Side-chain swaps in a minibinder against a Myxococcales-restricted protein

Target sequence: MGFEKQDREQYSGSLFKACLSGLDSMGLRSVVRTMVPPHVQRLMDAPPPPTAWREGDELMLLFNAVQRLQGQDGLRQLGYAAMNGSMGRFLKPLMQTVFSRYGRGPAALFQHLDSIFRPFFQELDFQFLADGARSGTVQIRSKHPKGPASWAAWEGALRILFDECGITAGVISPAVLSEGGHLSSMRVRW

Starting binder sequence: MFSLSPEMSFEDQIEFFGFVYFESNKYGLTDEELDEFFDILYESGPSTFEEAASIFFDFVFDKKGL

The target was a Myxococcales-restricted protein of the TIGR02265 family, from Archangiaceae, and the sequence shown may be one domain of it. The binder had 66 residues. All structures and binding outcomes described here were computed, not measured.

The site was mostly helical. It combined nonpolar target residues, including Met87, Phe90, Pro93, Leu94, Val98, Pro119 and Phe120, with polar ones such as Ser14, Thr97 and Ser115, and the positively charged Lys17, Arg89 and Arg101. The binder's first helix lay across this surface, from Phe10 to Asn25. Its second helix brought Asp31, Leu34, Asp35 and Phe38 to the region around target Arg89 and Phe90. Each trial made one swap in the parent, meaning the best design up to that point, and was judged against it.

Trial 1. The swap F22M was made in the binder's first helix, and the predicted outcome was a decline in binding. Phe22 had rested against target Ser14 and Phe120, whereas Met22 touched only Thr51. Binder Phe17 also lost contact with target Phe90. Methionine is nonpolar, but its flexible chain was probably a poor substitute for a flat ring beside Phe120. The parent was kept.

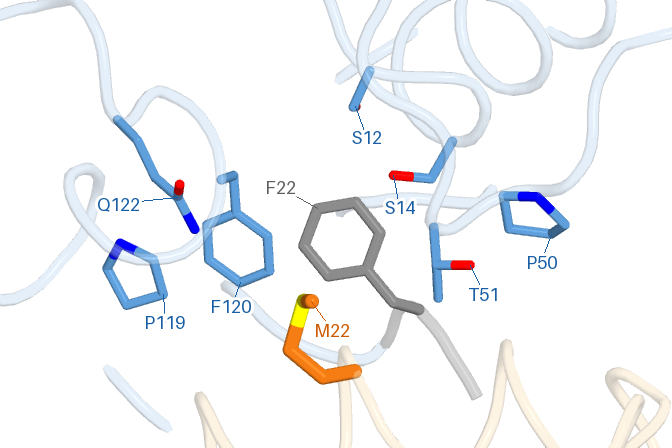
F22M near target Ser14, Thr51 and Phe120, with the old side chain in gray, the new one in orange and target residues in blue. The close-ups each come from a single predicted structure, whose polar contacts are dashed; the text follows the consensus of the predictions, so the two can differ.

Trial 2. In the L34I variant, the modelled interaction with the target was greatly strengthened. Both side chains, on the second helix, lay against target Arg89 and Phe90, so the contacts did not explain the gain. Isoleucine is the same size as leucine but branches closer to the backbone, a shape that may have fitted better. This variant became the parent.

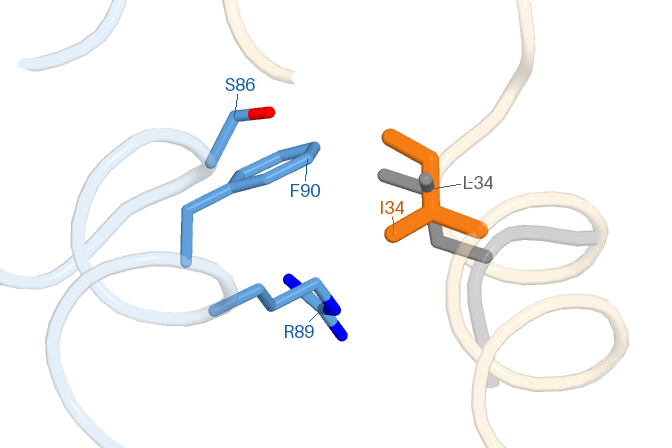
L34I beside target Ser86, Arg89 and Phe90.

Trial 3. With D35K, also on the second helix, predicted binding fell far below the parent's. Asp35 had formed a salt bridge with target Arg89, and with lysine there the binder could no longer be placed reliably. The likely cause was the charge reversal, which turned attraction into repulsion. Asp35 stayed.

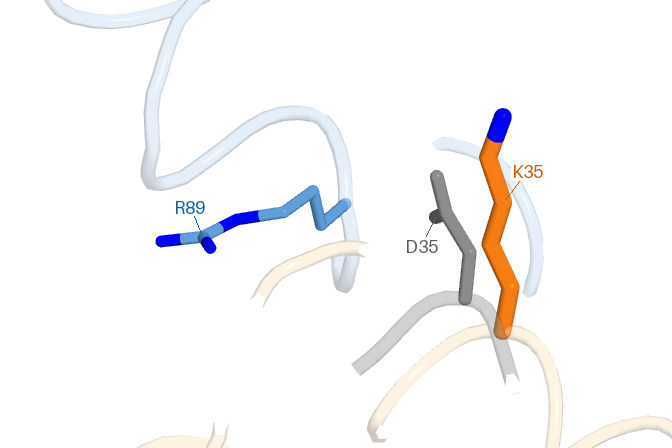
D35K with target Arg89.

Trial 4. According to the prediction, M8R made the binder worse at holding the target. Met8, in the loop before the first helix, had made a backbone hydrogen bond to target Arg101, while Arg8 made no lasting contact. Binder Phe10 lost target Tyr102 and Phe38 lost Arg89, although Phe22 reached target Pro50 and Asp31 gained a hydrogen bond to Ser86. A positive charge near Arg101 may have been unfavorable. The swap was dropped.

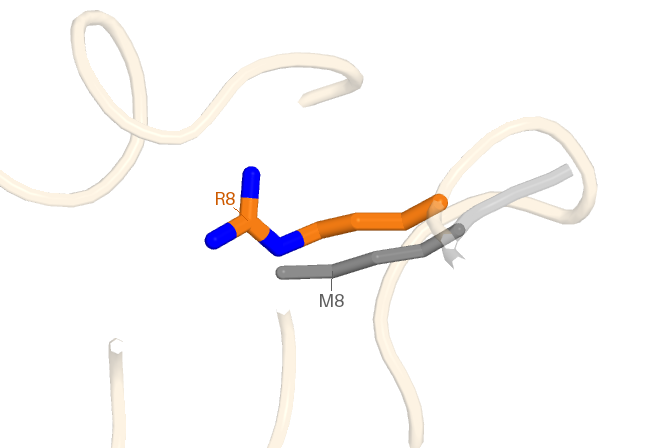
M8R, with no target residue near enough to be drawn.

Trial 5. When introduced into the first helix, Y21K severely impaired predicted binding. Tyr21 had nestled among target Ser14, Met87, Phe90 and Phe120. Lys21 found no stable partner, and the binder adopted a different pose. This largely nonpolar patch presumably suited a broad ring much better than a charged chain. The parent stood.

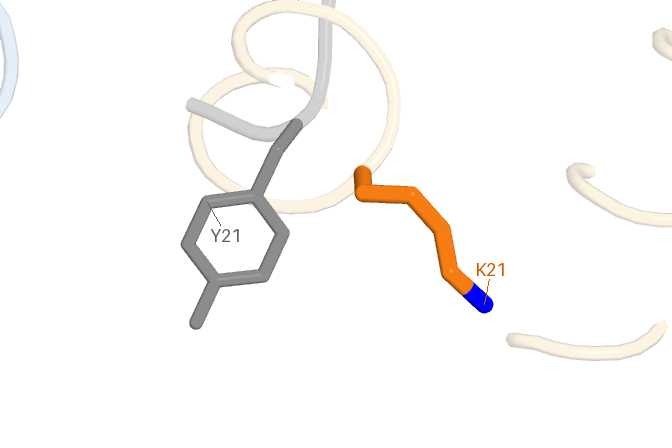
Y21K, with the old binder laid onto the new pose and no target residue close enough to show.

Trial 6. The loop swap M8Y was made, and the computed result was a steep decline. Tyr8 kept the backbone hydrogen bond to target Arg101, and binder Ile14 gained contact with Leu94, but Phe10 again parted from target Tyr102. The hydrogen bond was evidently not enough. Methionine may have helped to position nearby Phe10, though the contacts left the size of the loss unexplained. Met8 was retained.

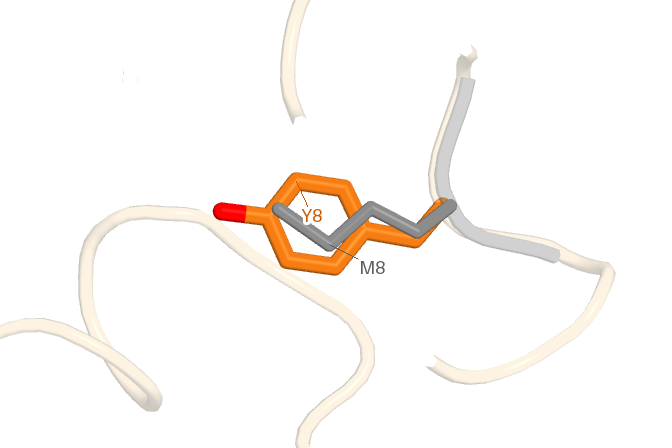
M8Y, with no target residue within drawing range.

Trial 7. In the F22Y variant, the predicted interaction was weakened. In this parent Phe22 touched target Ser14, Thr51 and Phe120, and Tyr22 kept only Thr51. Binder Ile14 traded target Pro119 for Leu94, and Asp31 gained a hydrogen bond to Ser86. Since methionine had also lost Ser14 and Phe120, the position seemed to need a ring without an added hydroxyl. Phe22 remained.

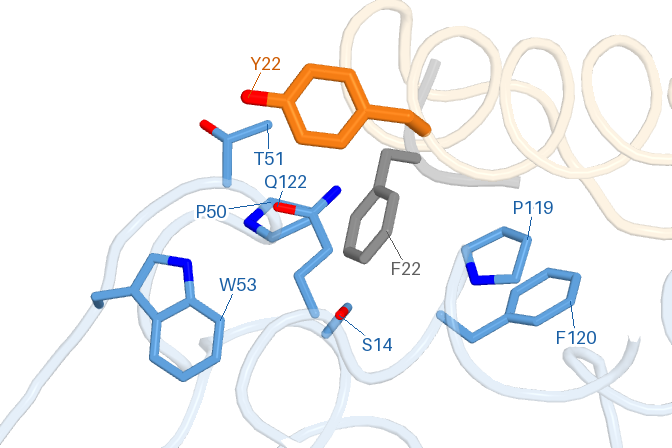
F22Y among target Ser14, Pro50, Thr51 and Phe120.

Trial 8. With F38W on the second helix, modelled binding was sharply down. Phe38 had leaned on target Arg89 and Phe90. Trp38 kept Phe90 and made a hydrogen bond to the backbone of Arg89. On the first helix, however, Gln13 lost its hydrogen bond to target Thr97, while Ile14 reached Leu94. The larger ring may have nudged the binder out of its best fit, and the swap was discarded.

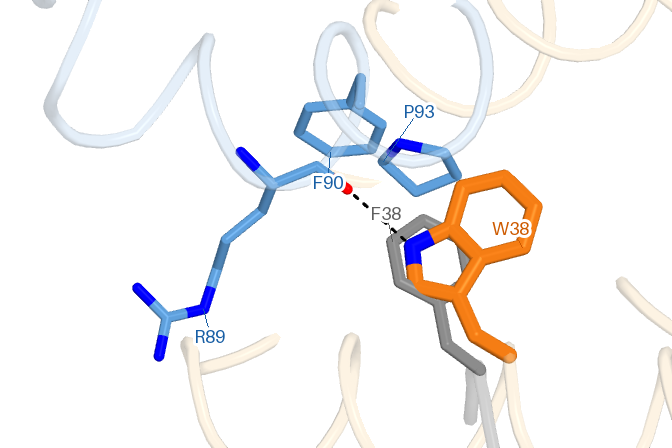
F38W next to target Arg89, Phe90 and Pro93.

Trial 9. The prediction was that I34Y made the binder far worse at holding the target. Tyr34 still touched target Arg89 and Phe90, but binder Asp31 no longer nestled against Arg89, and Asp35 lost its salt bridge to it. The bulky ring probably crowded the arginine away from these acidic partners. Ile34 was kept.

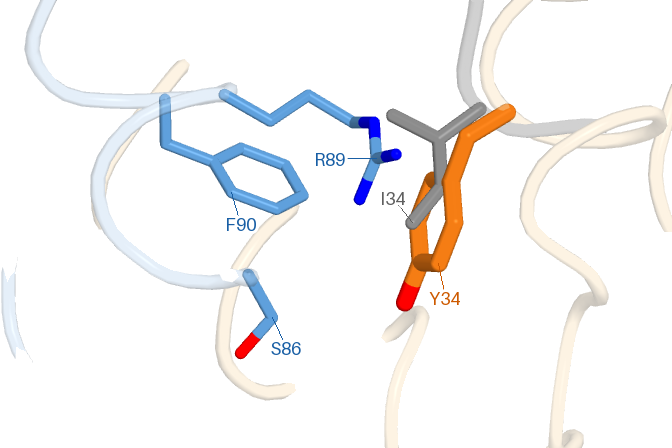
I34Y against target Ser86, Arg89 and Phe90.

Trial 10. Introduced into the first helix, F17Y improved predicted binding. Phe17 had touched target Phe90, Pro93 and Leu94, and Tyr17 kept Pro93 and Leu94. Binder Phe38 lost target Arg89, while Ile14 gained Leu94, as it also had in several poorer variants. No hydrogen bond appeared for the new hydroxyl, so the reason for the gain was unclear. This design became the parent.

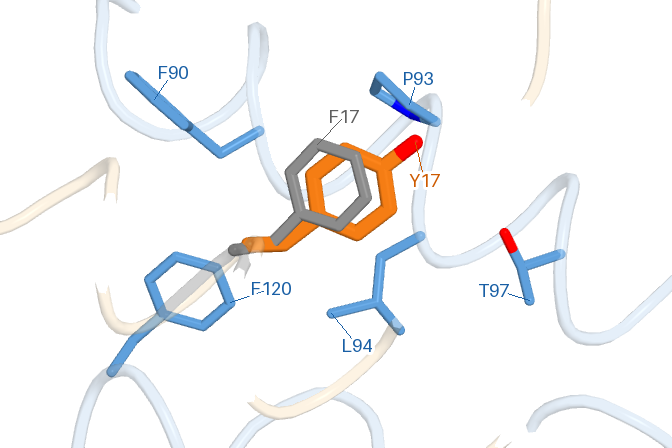
F17Y with target Phe90, Pro93, Leu94, Thr97 and Phe120.

Trial 11. The swap Y17I was made next, and the expected outcome was a large drop in binding. Ile17 kept target Pro93 and Leu94 and regained Phe90, and binder Tyr21 gained a hydrogen bond to Ser14. Yet binder Ile14 lost target Pro119, and Phe22 lost Ser14 and Phe120. An aromatic ring at position 17 may have been needed to seat the rest of the helix. Tyr17 stayed.

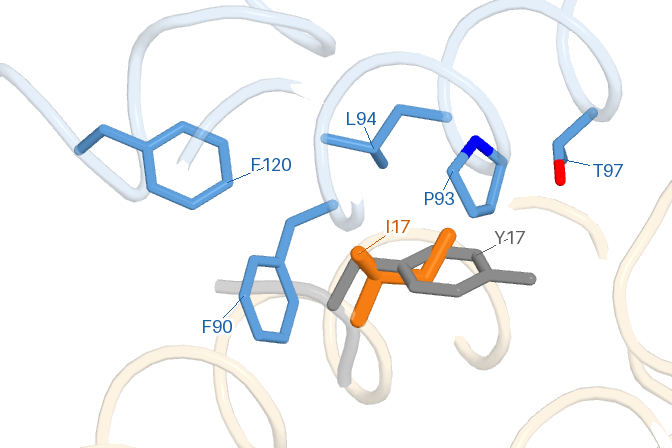
Y17I facing target Phe90, Pro93 and Leu94.

Trial 12. In the I34R variant, the computed interaction was weakened. Where Ile34 had met target Arg89 and Phe90, Arg34 held no consistent contact, and the binder took up another pose. A long, positive side chain was probably ill suited to a place between an arginine and a nonpolar ring. The parent was unchanged.

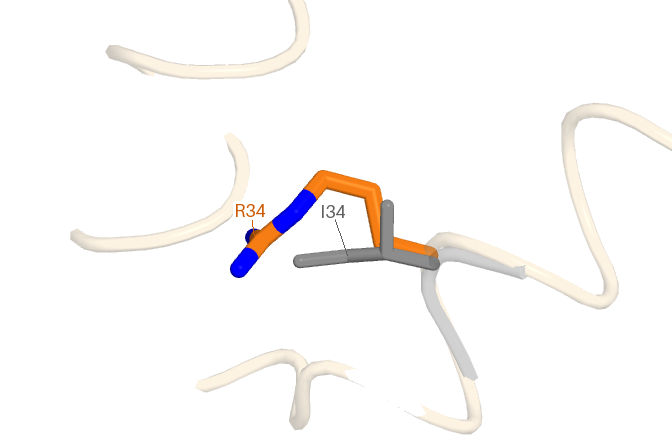
I34R, with the old binder superimposed on the new pose and no target residue near enough to appear.

Trial 13. With V20A on the first helix, predicted binding rose above the parent's. Like valine, alanine touched target Phe90. Binder Asn25 gained a hydrogen bond to target Lys17, while Ile14 lost Pro119. The smaller side chain may have let the helix settle more comfortably over Phe90, and alanine also favors helices more than valine does. This variant became the parent.

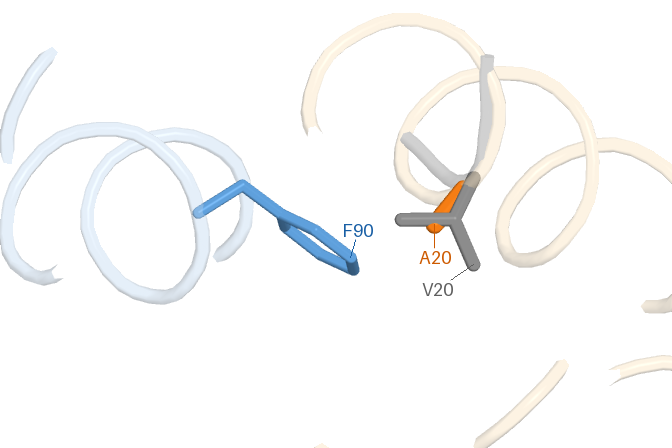
V20A beside target Phe90.

Trial 14. According to the prediction, S3V left the binder about as good at holding the target as before. Ser3, in the N-terminal loop, had no regular partner, whereas Val3 and binder Met1 both touched target Gln96. These peripheral contacts apparently added little, and the swap was not carried forward.

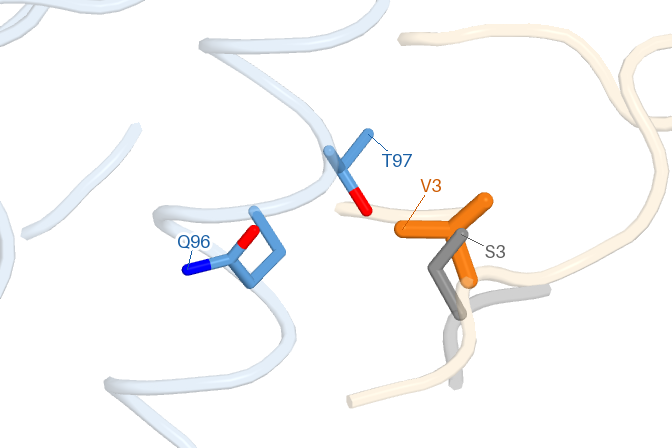
S3V near target Gln96 and Thr97.

Trial 15. When introduced into the same loop, F2T had no appreciable effect on modelled binding. Neither side chain stayed in contact with the target, which probably explained why so different a residue was tolerated. Phe2 was left in place.

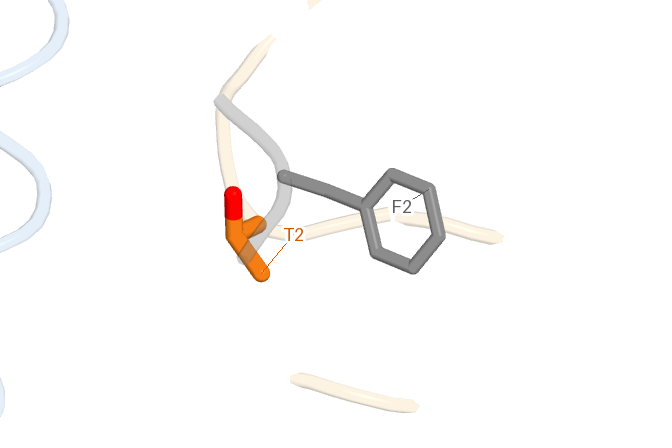
F2T, with no target residue close enough to be shown.

Trial 16. The swap A20L was made in the first helix, and the predicted result was a decline. Leu20 still touched target Phe90, but binder Phe22 lost target Gln122, and Asp31 lost its hydrogen bond to Ser86. Leucine also favors helices, so its bulk was the likelier problem, consistent with alanine's advantage over valine. Ala20 was retained.

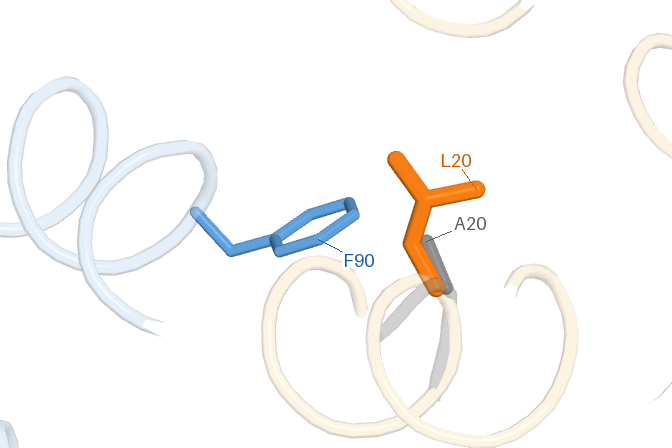
A20L against target Phe90.

The best design was that of trial 13, carrying L34I, F17Y and V20A. It was predicted to bind far better than the starting design, and its interface was modelled with confidence.

Final binder sequence: MFSLSPEMSFEDQIEFYGFAYFESNKYGLTDEEIDEFFDILYESGPSTFEEAASIFFDFVFDKKGL

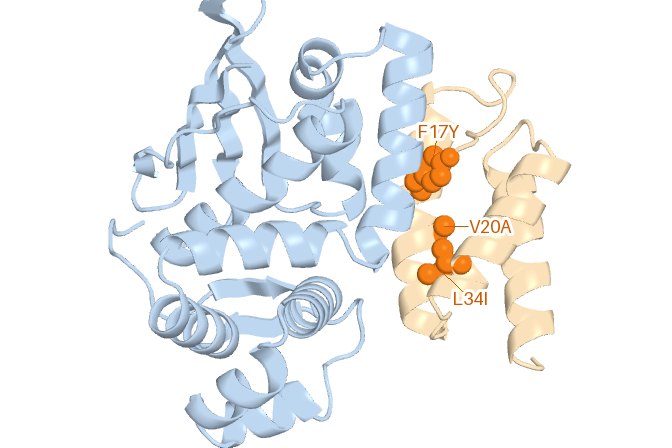
The whole final complex, with the target in pale blue, the binder in pale orange and the side chains that differ from the start as orange spheres.

Along the binder's first helix, the predictions favored aromatic rings: Tyr17 on target Pro93 and Leu94, Tyr21 among Ser14, Met87, Phe90 and Phe120, and Phe22 against Ser14, Phe120 and Gln122. Around target Phe90 they favored careful sizing, with a small alanine at binder position 20, a compact, nonpolar isoleucine at 34 and phenylalanine over tryptophan at 38. They also favored an acidic Asp35 opposite target Arg89, and methionine at loop position 8. Binder Phe10, Gln13, Ile14, Asn25 and Asp31 contributed contacts but were never varied, while the swaps at positions 2 and 3 made little difference. The predictions weighed against positive charge at binder positions 8, 21, 34 and 35, extra bulk beside target Phe90, and removing the ring at 17, 21 or 22.